Side-chain edits in a minibinder against a DUF309 domain-containing protein

The surface that the binder covers spans both helices and strands of its target, a DUF309 domain-containing protein from Candidatus Marsarchaeota. It is rich in lysine and arginine, with hydrophobic patches among the charges.

Target sequence: MRVLALFKNHGKNPRDIPILKHTLDSLLKPEECKALVTNIRVSSRNIQIDVFGDAKAIECALVAIRKALGEPLEVRVIKKRKDEQIDEQELAKRVSSLIKEERFWEAHEELEDFWRKESGSKKLALQALILLCAAYVHLQKNDTEGFTRLATRALYTLESCSVSYVLGFDLDALKQKIANAIKRSEFSVSFG

The minibinder has 76 residues and starts as: GNADNRLYIIISLEVPKSKADETIELIIKNLPNPIELYEDLDNHIYQSGKFQVNIAPSVAFSDDEIEIEVRIREYD

Predicted complex (target, then binder):
């Protein structure tokens, strides 16, 4: 089982991930939690981690690591979603909310389900949003090279789009913001 | 922070979706003495000596191509 656990960020940045990972593992060892804490993503608003194990191991791990991270704000079981009917207006609200919270991994997962059902320039626009979300996931994992690669691909994909909006995002405004974010390696870009 | 000389590498592979499972299996088979830490359809996490290796499908590049992320981290 894989859960996403969301925590407040008290002044950490992606460069702190190696130290944070070591601290979390050191907290798990004395408790003998048979869980793996990994996929650490550090945003300005939160710290997101994955916890792998059975339900008892995950609970053990979440208790043990609270000395470093405090109580989780949210714990959610990660499941592969099946293609289902998607209300575009509700999707736009969910994606916008996730992006404002800098929860880009979840945002890209939501977008991929919708993207599979689309075609033409709208599909390219969704692909660009997915790539941009993935770029920020890399940045939050302390991978600036991965951020630049995927954000650049997102920008080129947007330049091929004939639509000006998708899911309420202004794509012309977004192109300029992506270009600036690449130059400065910024942690956040306002999508809207 | 800590001036850390430990290895931390992220490798991005662009592969056909139809080859994703085969590619992941090949990476695992070539790990020296791998110890399984976690395995499911989408998550492949191993210890290989002092390295923790996480292999996962990530972002779709198109209808037919996907990123496989290979994250390699050294631990003391």
């Amino acid at each position: 089982m894989r859960v996403l656990a969301l925590f407040k960020n008290h002044g950490k940045n992606p460069r702190d991930i190696p130290i944070l990972k070591h601290t979390l593992d050191s907290l798990l060892k004395p408790e003998e939690c048979k869980a793996l804490v990994t996929n650490i993503r550090v945003s300005s608003r939160n710290i997101q981690i994955d916890v792998f194990g059975d339900a008892k191991a995950i609970e053990c791990a979440l208790v043990a690591i609270r000395k470093a991270l405090g109580e989780p704000l949210e714990v959610r079981v990660i499941k592969k979603r099946k293609d289902e009917q998607i209300d575009e207006q509700e999707l736009a609200k969910r994606v916008s909310s996730l992006i404002k919270e800098e929860r880009f991994w979840e945002a890209h997962e939501e977008l991929e389900d919708f993207w599979r059902k689309e075609s033409g320039s709208k599909k390219l626009a969704l692909q660009a949003l997915i790539l941009l979300c993935a770029a920020y996931v890399h940045l939050q994992k302390n991978d600036t090279e991965g951020f630049t690669r995927l954000a650049t691909r997102a920008l080129y994909t947007l330049e091929s789009c004939s639509v000006s909006y998708v899911l309420g995002f202004d794509l012309d405004a977004l192109k300029q913001k992506i270009a600036n974010a690449i130059k400065r390696s910024e942690f956040s870009v306002s999508f809207g | 922070g800590n001036a850390d000389n430990r290895l931390y590498i992220i490798i991005s592979l662009e592969v056909p979706k139809s080859k994703a499972d085969e590619t992941i299996e090949l990476i695992i088979k070539n790990l020296p003495n791998p110890i399984e830490l976690y395995e499911d359809l989408d998550n492949h996490i191993y210890q290989s000596g002092k390295f923790q290796v996480n292999i996962a499908p990530s972002v779709a590049f198109s209808d037919d191509e996907i990123e496989i992320e290979v994250r390699i981290r050294e631990y003391d």

Every structure and every effect on binding described here is computed, not measured. Each mutant makes one edit to the parent sequence, meaning the best design so far, and is compared with it.

What happens when F61P puts proline into a binder loop?

Result: The mutant ranks far worse. F61 rests against target helix residues L131, L150 and R153, whereas the proline version cannot be placed reliably on the target. Proline removes the aromatic ring and restricts the backbone, so the loop probably no longer fits this surface.

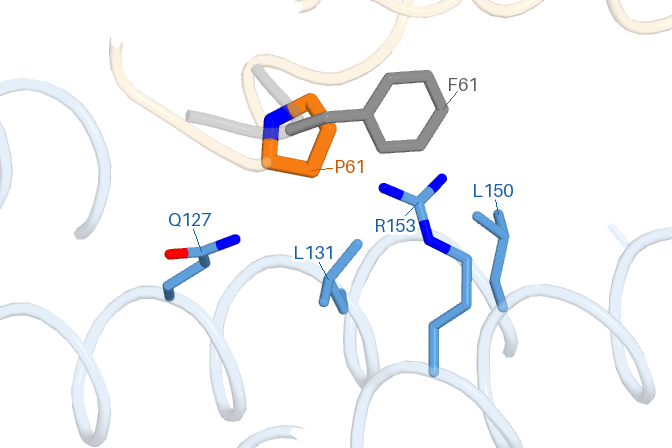
F61P near target Q127, L131, L150 and R153, with the old side chain gray, the new one orange and target residues blue. In every panel, a dashed line is a polar contact in that particular model; the description keeps to bonds found in a majority of the models.

How does K17L, in the binder's first helix, compare with the parent sequence?

Result: It is predicted to bind far more weakly. K17 only grazes target W115, yet with leucine no dependable complex emerges. So slight a contact does not explain so large a loss.

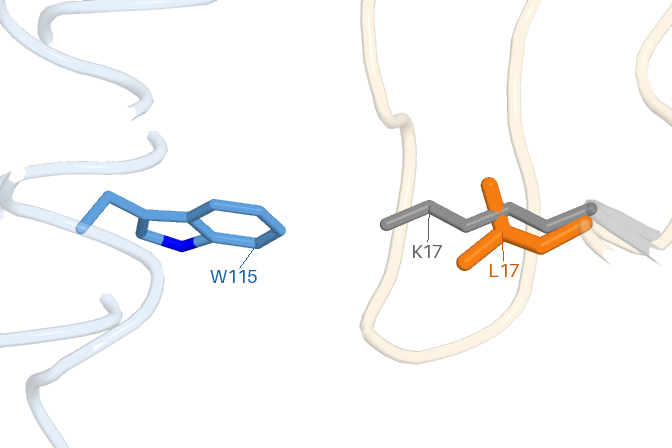
K17L, overlaid on the parent's pose, near target W115.

What does E14W do in the binder's first strand?

Result: By the score, this mutant is far inferior. E14 forms a salt bridge with target R153, and with tryptophan the binder's placement becomes uncertain. A bulky, neutral ring is probably a poor substitute for an acid beside this positively charged helix.

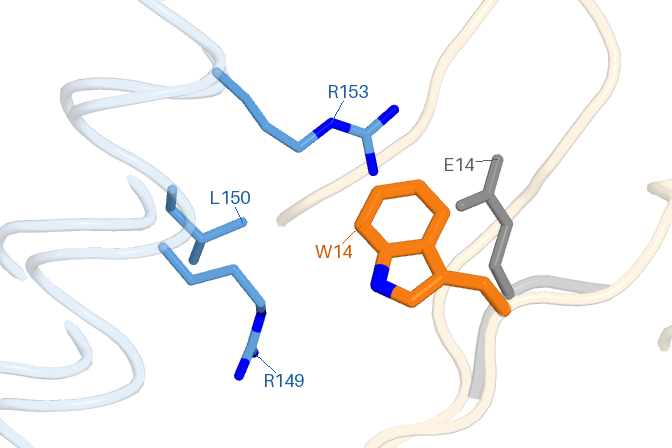
E14W with target R149, L150 and R153.

Where does E69H, in the binder's fifth strand, rank?

Result: It ranks far worse. The parent sequence pairs E69 with target K141 in a salt bridge, while the mutant has no convincing binding arrangement. Histidine is mostly uncharged at neutral pH and presumably cannot supply the same attraction.

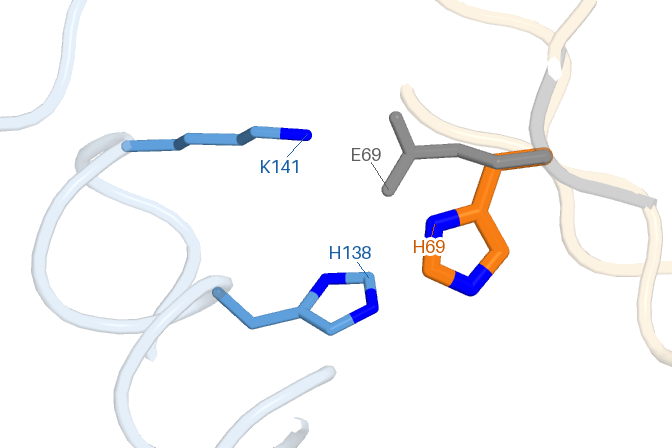
E69H, overlaid on the parent's pose, with target H138 and K141.

What is the effect of K17I in the binder's first helix?

Result: Much weaker binding is predicted. The lysine that brushes target W115 is gone, and the complex is no longer well defined. Both hydrophobic replacements fare badly, which suggests that this position prefers a polar or charged residue, though the contacts do not show why.

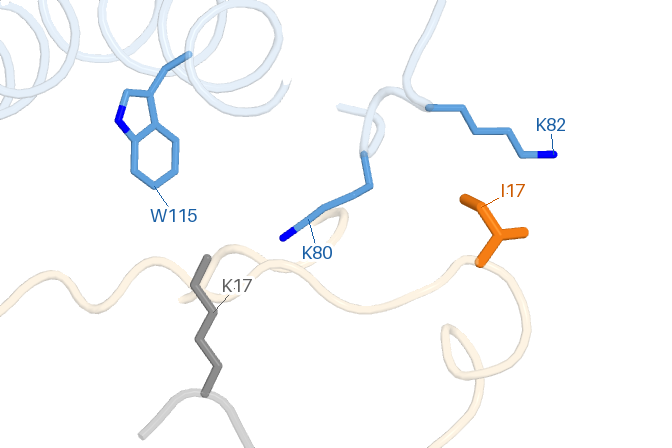
K17I, overlaid on the parent's pose, with target K80, K82 and W115.

How does D4Y, in a loop near the binder's N-terminus, fare?

Result: It is far inferior by the score. D4 has no consistent partner on the target, yet the tyrosine mutant cannot be positioned with confidence. No lost contact accounts for this.

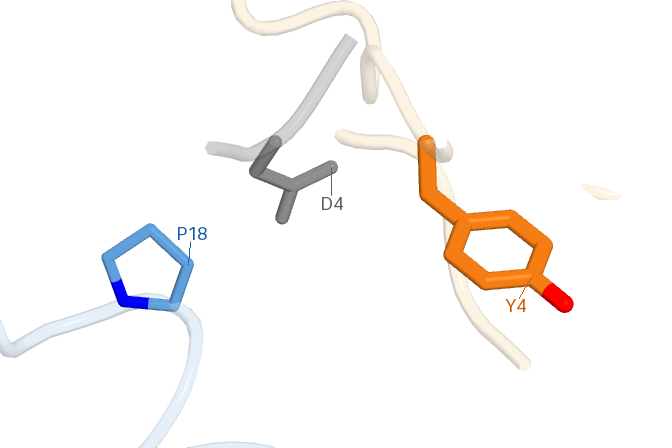
D4Y, overlaid on the parent's pose, near target P18.

What follows when D42R reverses a charge in a binder loop?

Result: The ranking is far worse. D42 makes a salt bridge with K80 in a target loop, and with arginine the model settles on no reliable complex. Losing that pair and bringing a large positive group near the lysine may be more than this parent sequence can tolerate.

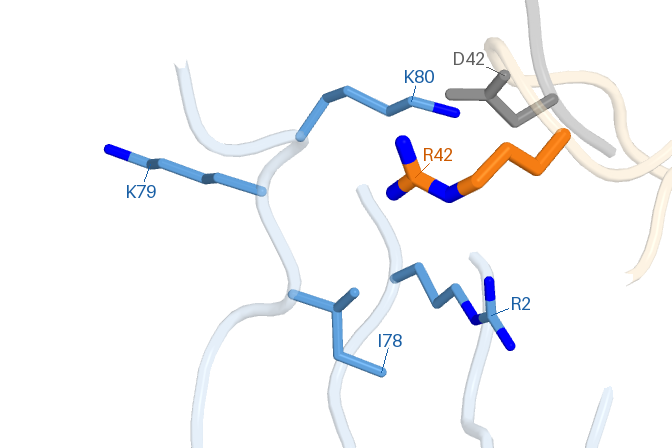
D42R, overlaid on the parent's pose, with target R2, I78, K79 and K80.

What does D4L do in the binder's N-terminal loop?

Result: This mutant is predicted to bind much more weakly. Its position on the target is uncertain, although D4 has no stable contact to lose. Leucine and tyrosine both remove a negative charge, so long-range attraction to the basic surface might be involved.

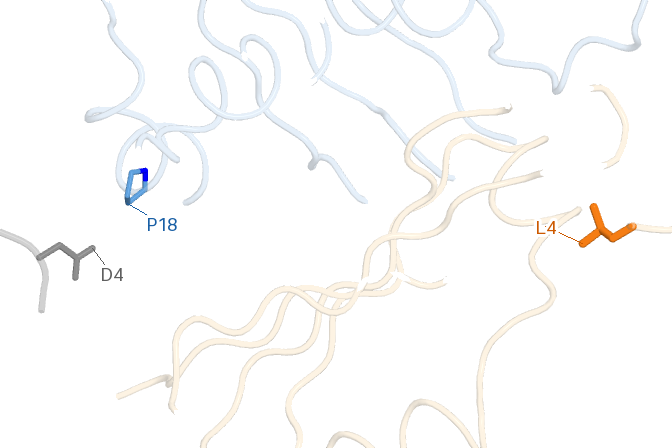
D4L, overlaid on the parent's pose, near target P18.

How does the design respond to I45N in its third strand?

Result: It ranks far worse. I45 lies against L36 and F52, a hydrophobic patch on the target's strands, and the asparagine mutant yields no trustworthy placement. A polar amide probably covers this patch poorly, since those side chains offer it no good hydrogen-bond partner.

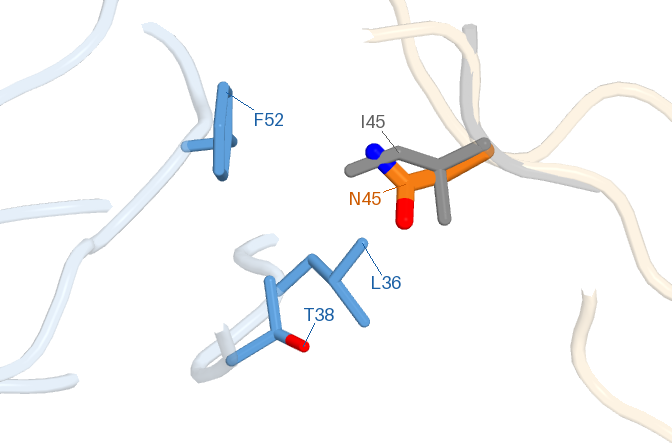
I45N, overlaid on the parent's pose, with target L36, T38 and F52.

What comes of F61W, which exchanges one aromatic loop residue for another?

Result: The mutant is far inferior by the score. Where F61 meets target L131, L150 and R153, W61 leaves the binding mode unresolved. The larger double ring may be too bulky for the site.

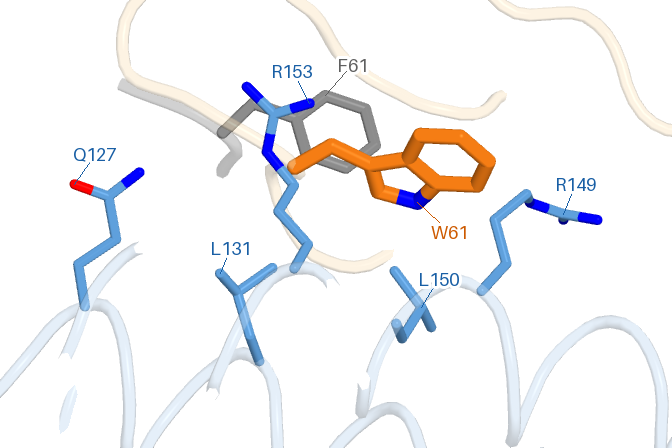
F61W with target Q127, L131, R149, L150 and R153.

How does F61L, in the same binder loop, compare?

Result: It is predicted to bind far more tightly and becomes the parent sequence. L61 keeps the contact with target R153, gives up L131 and L150, and forms a backbone hydrogen bond with Q127. Elsewhere, binder E14 gains a salt bridge with target R149, binder S58 a backbone hydrogen bond with H108, and binder Y8 a contact with K21, while binder I10 leaves D143. Smaller than either aromatic residue and free of proline's constraint, leucine may let the loop and nearby strands settle more closely onto the target.

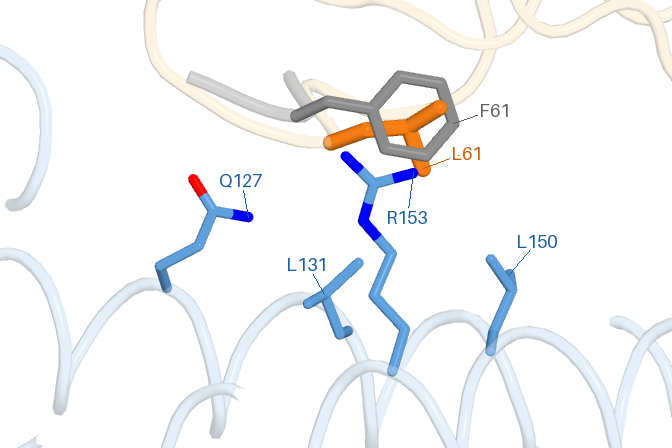
F61L with target Q127, L131, L150 and R153.

What happens when D63N neutralizes a nearby binder loop residue?

Result: The ranking is essentially unchanged, and the edit is not kept. The salt bridge with target K123 becomes a hydrogen bond, and binder Y8 loses touch with target K21. A neutral polar partner appears to be enough for K123.

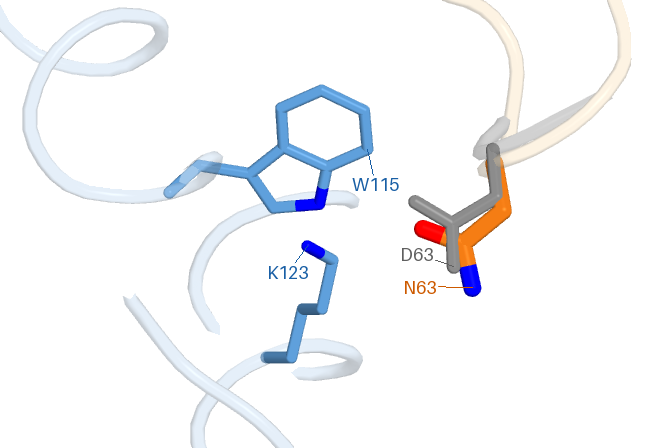
D63N with target W115 and K123.

Where does S12D, in the binder's first strand, leave the design?

Result: It is about level by the score, so S12 stays. Serine only skims target H138, D143 and R149, whereas aspartate lies against R149 and forms a salt bridge with it, but also approaches the negative D143. Binder E69 gains a hydrogen bond to H138 while likewise nearing D143. Binder I10 trades target K141 for D143, and binder Y8 loses target I17 and K21. The gains and penalties plausibly cancel.

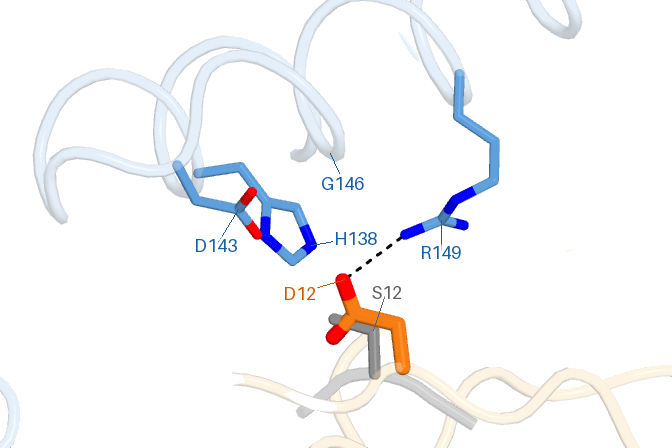
S12D with target H138, D143, G146 and R149.

What is the effect of R71D, a charge reversal in the binder's fifth strand?

Result: The mutant ranks better, and the parent sequence becomes F61L+R71D. R71 hydrogen-bonds to target T38 and leans on N39, but holds its positive charge close to K141. D71 makes only glancing contact with N39, and binder Y8 parts from target K21. Relief of repulsion seems to outweigh the lost contacts.

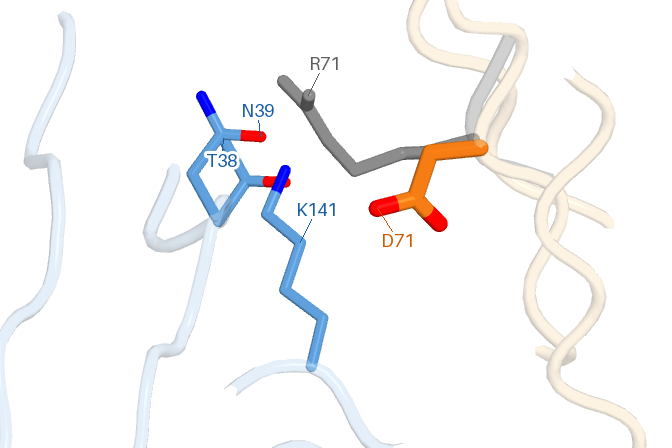
R71D with target T38, N39 and K141.

How does A60V, in the binder's fourth strand, fare?

Result: Predicted binding is about the same, and alanine is retained. A60 touches target W115 and makes a backbone hydrogen bond with E112. V60 keeps both, adds a backbone bond with Q127, and nestles against E112 and I130. There seems to be room for a branched side chain here, but little reward for it.

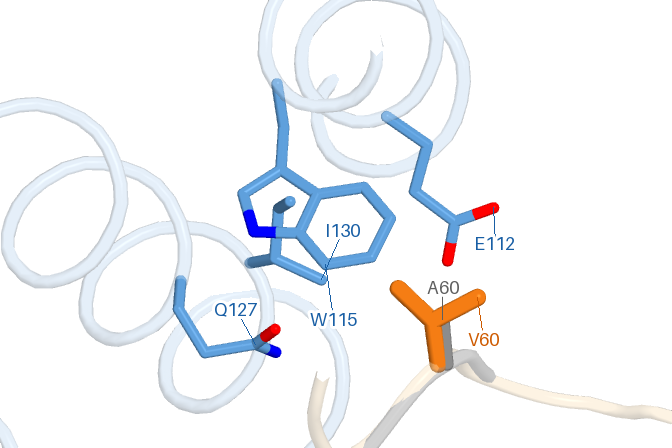
A60V with target E112, W115, Q127 and I130.

What does R73F do in the binder's fifth strand?

Result: It is superior by the score and joins the parent sequence. R73 hydrogen-bonds to target T38 but lies against K21, another positive residue. F73 gives up the hydrogen bond and rests on target helix residues I17 and K21, while binder Y75 loses its contact with target D25. The likely benefit is that a neutral ring ends the repulsion and suits both the isoleucine and the lysine's hydrocarbon stem.

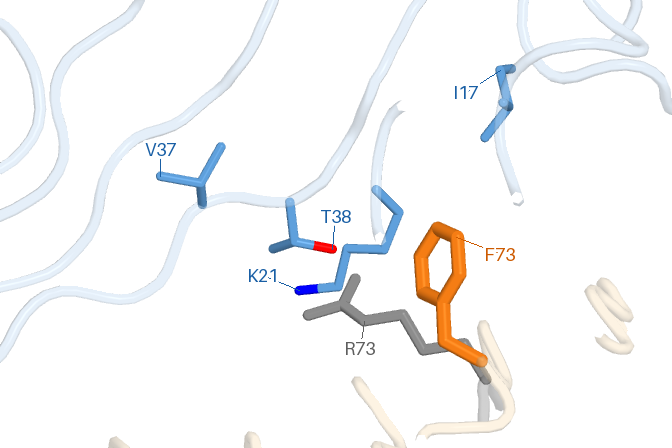
R73F with target I17, K21, V37 and T38.

Where does D42K, a charge reversal in a binder loop, rank?

Result: It ranks about the same and is not carried forward. The salt bridge with target K80 disappears and K42 finds no lasting partner, while binder Y8 picks up target P18. The bridge thus looks dispensable here. The contrast with D42R could reflect the different side chain or a more tolerant parent sequence, and these mutants cannot separate the two.

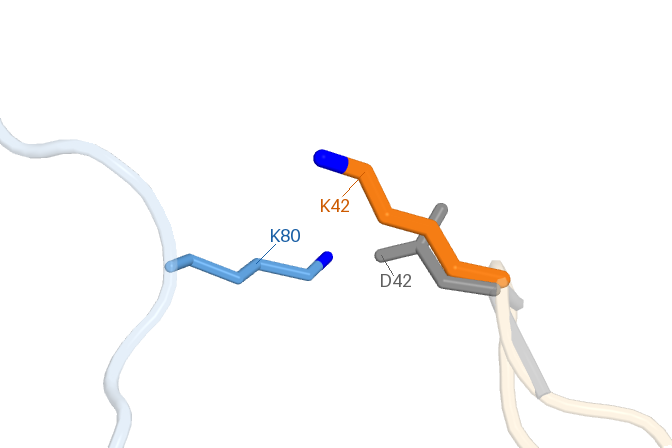
D42K with target K80.

What follows when D42E lengthens the acidic side chain in that loop?

Result: By the score, little changes, and D42 remains. Glutamate preserves the salt bridge with target K80 and also lies along the lysine. Together with D42K, this suggests that the current parent sequence depends little on this position.

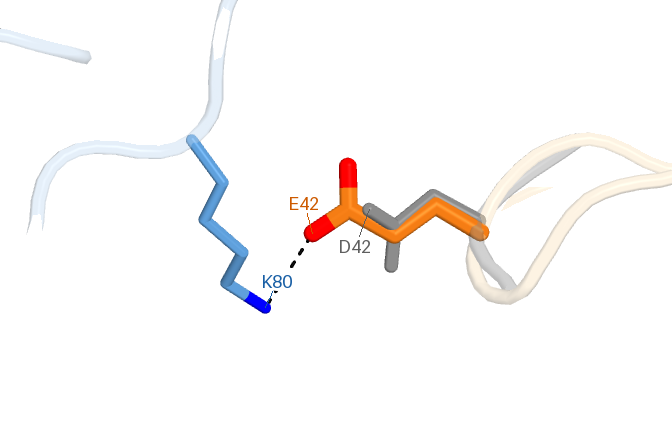
D42E with target K80.

The best design overall is F61L+R71D+R73F, which ranks far better than the start and has a confidently predicted interface. In its model, binder D71 also forms a salt bridge with target K141.

Final sequence: GNADNRLYIIISLEVPKSKADETIELIIKNLPNPIELYEDLDNHIYQSGKFQVNIAPSVALSDDEIEIEVDIFEYD

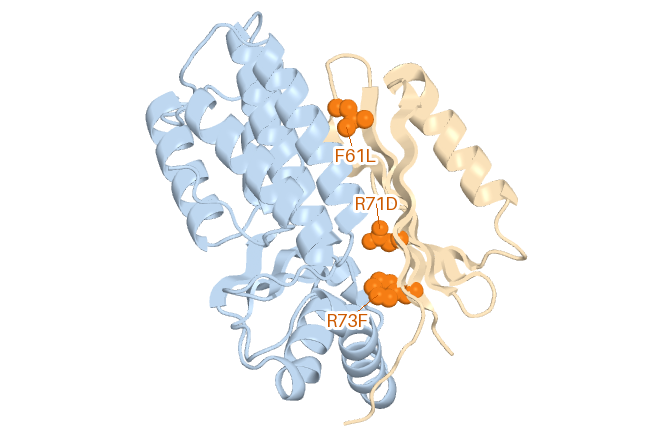
The whole final complex, with the target pale blue, the binder pale orange and the side chains that differ from the start as orange spheres.

The predictions favor a binder that meets this target's positive charges with acids and covers its hydrophobic patches with nonpolar side chains of suitable size. Leucine at binder position 61 brings the largest gain, in a stretch from 58 to 61 that makes backbone hydrogen bonds with target H108, E112 and Q127. Acids are favored at binder position 14, facing target R149 and R153, and at 69 and 71, facing K141. Hydrophobic residues are favored at binder position 45, against target L36 and F52, and at 73, against I17 and K21.

The predictions disfavor proline or an aromatic ring at binder position 61, a polar amide at 45, and arginine at 71 or 73, where it approaches a target lysine. Hydrophobic replacements at 4 and 17, and arginine at 42, are also costly, at least in the starting design. Modest edits at 12, 42, 60 and 63 are tolerated in later parent sequences, but an added contact there does not by itself bring tighter predicted binding.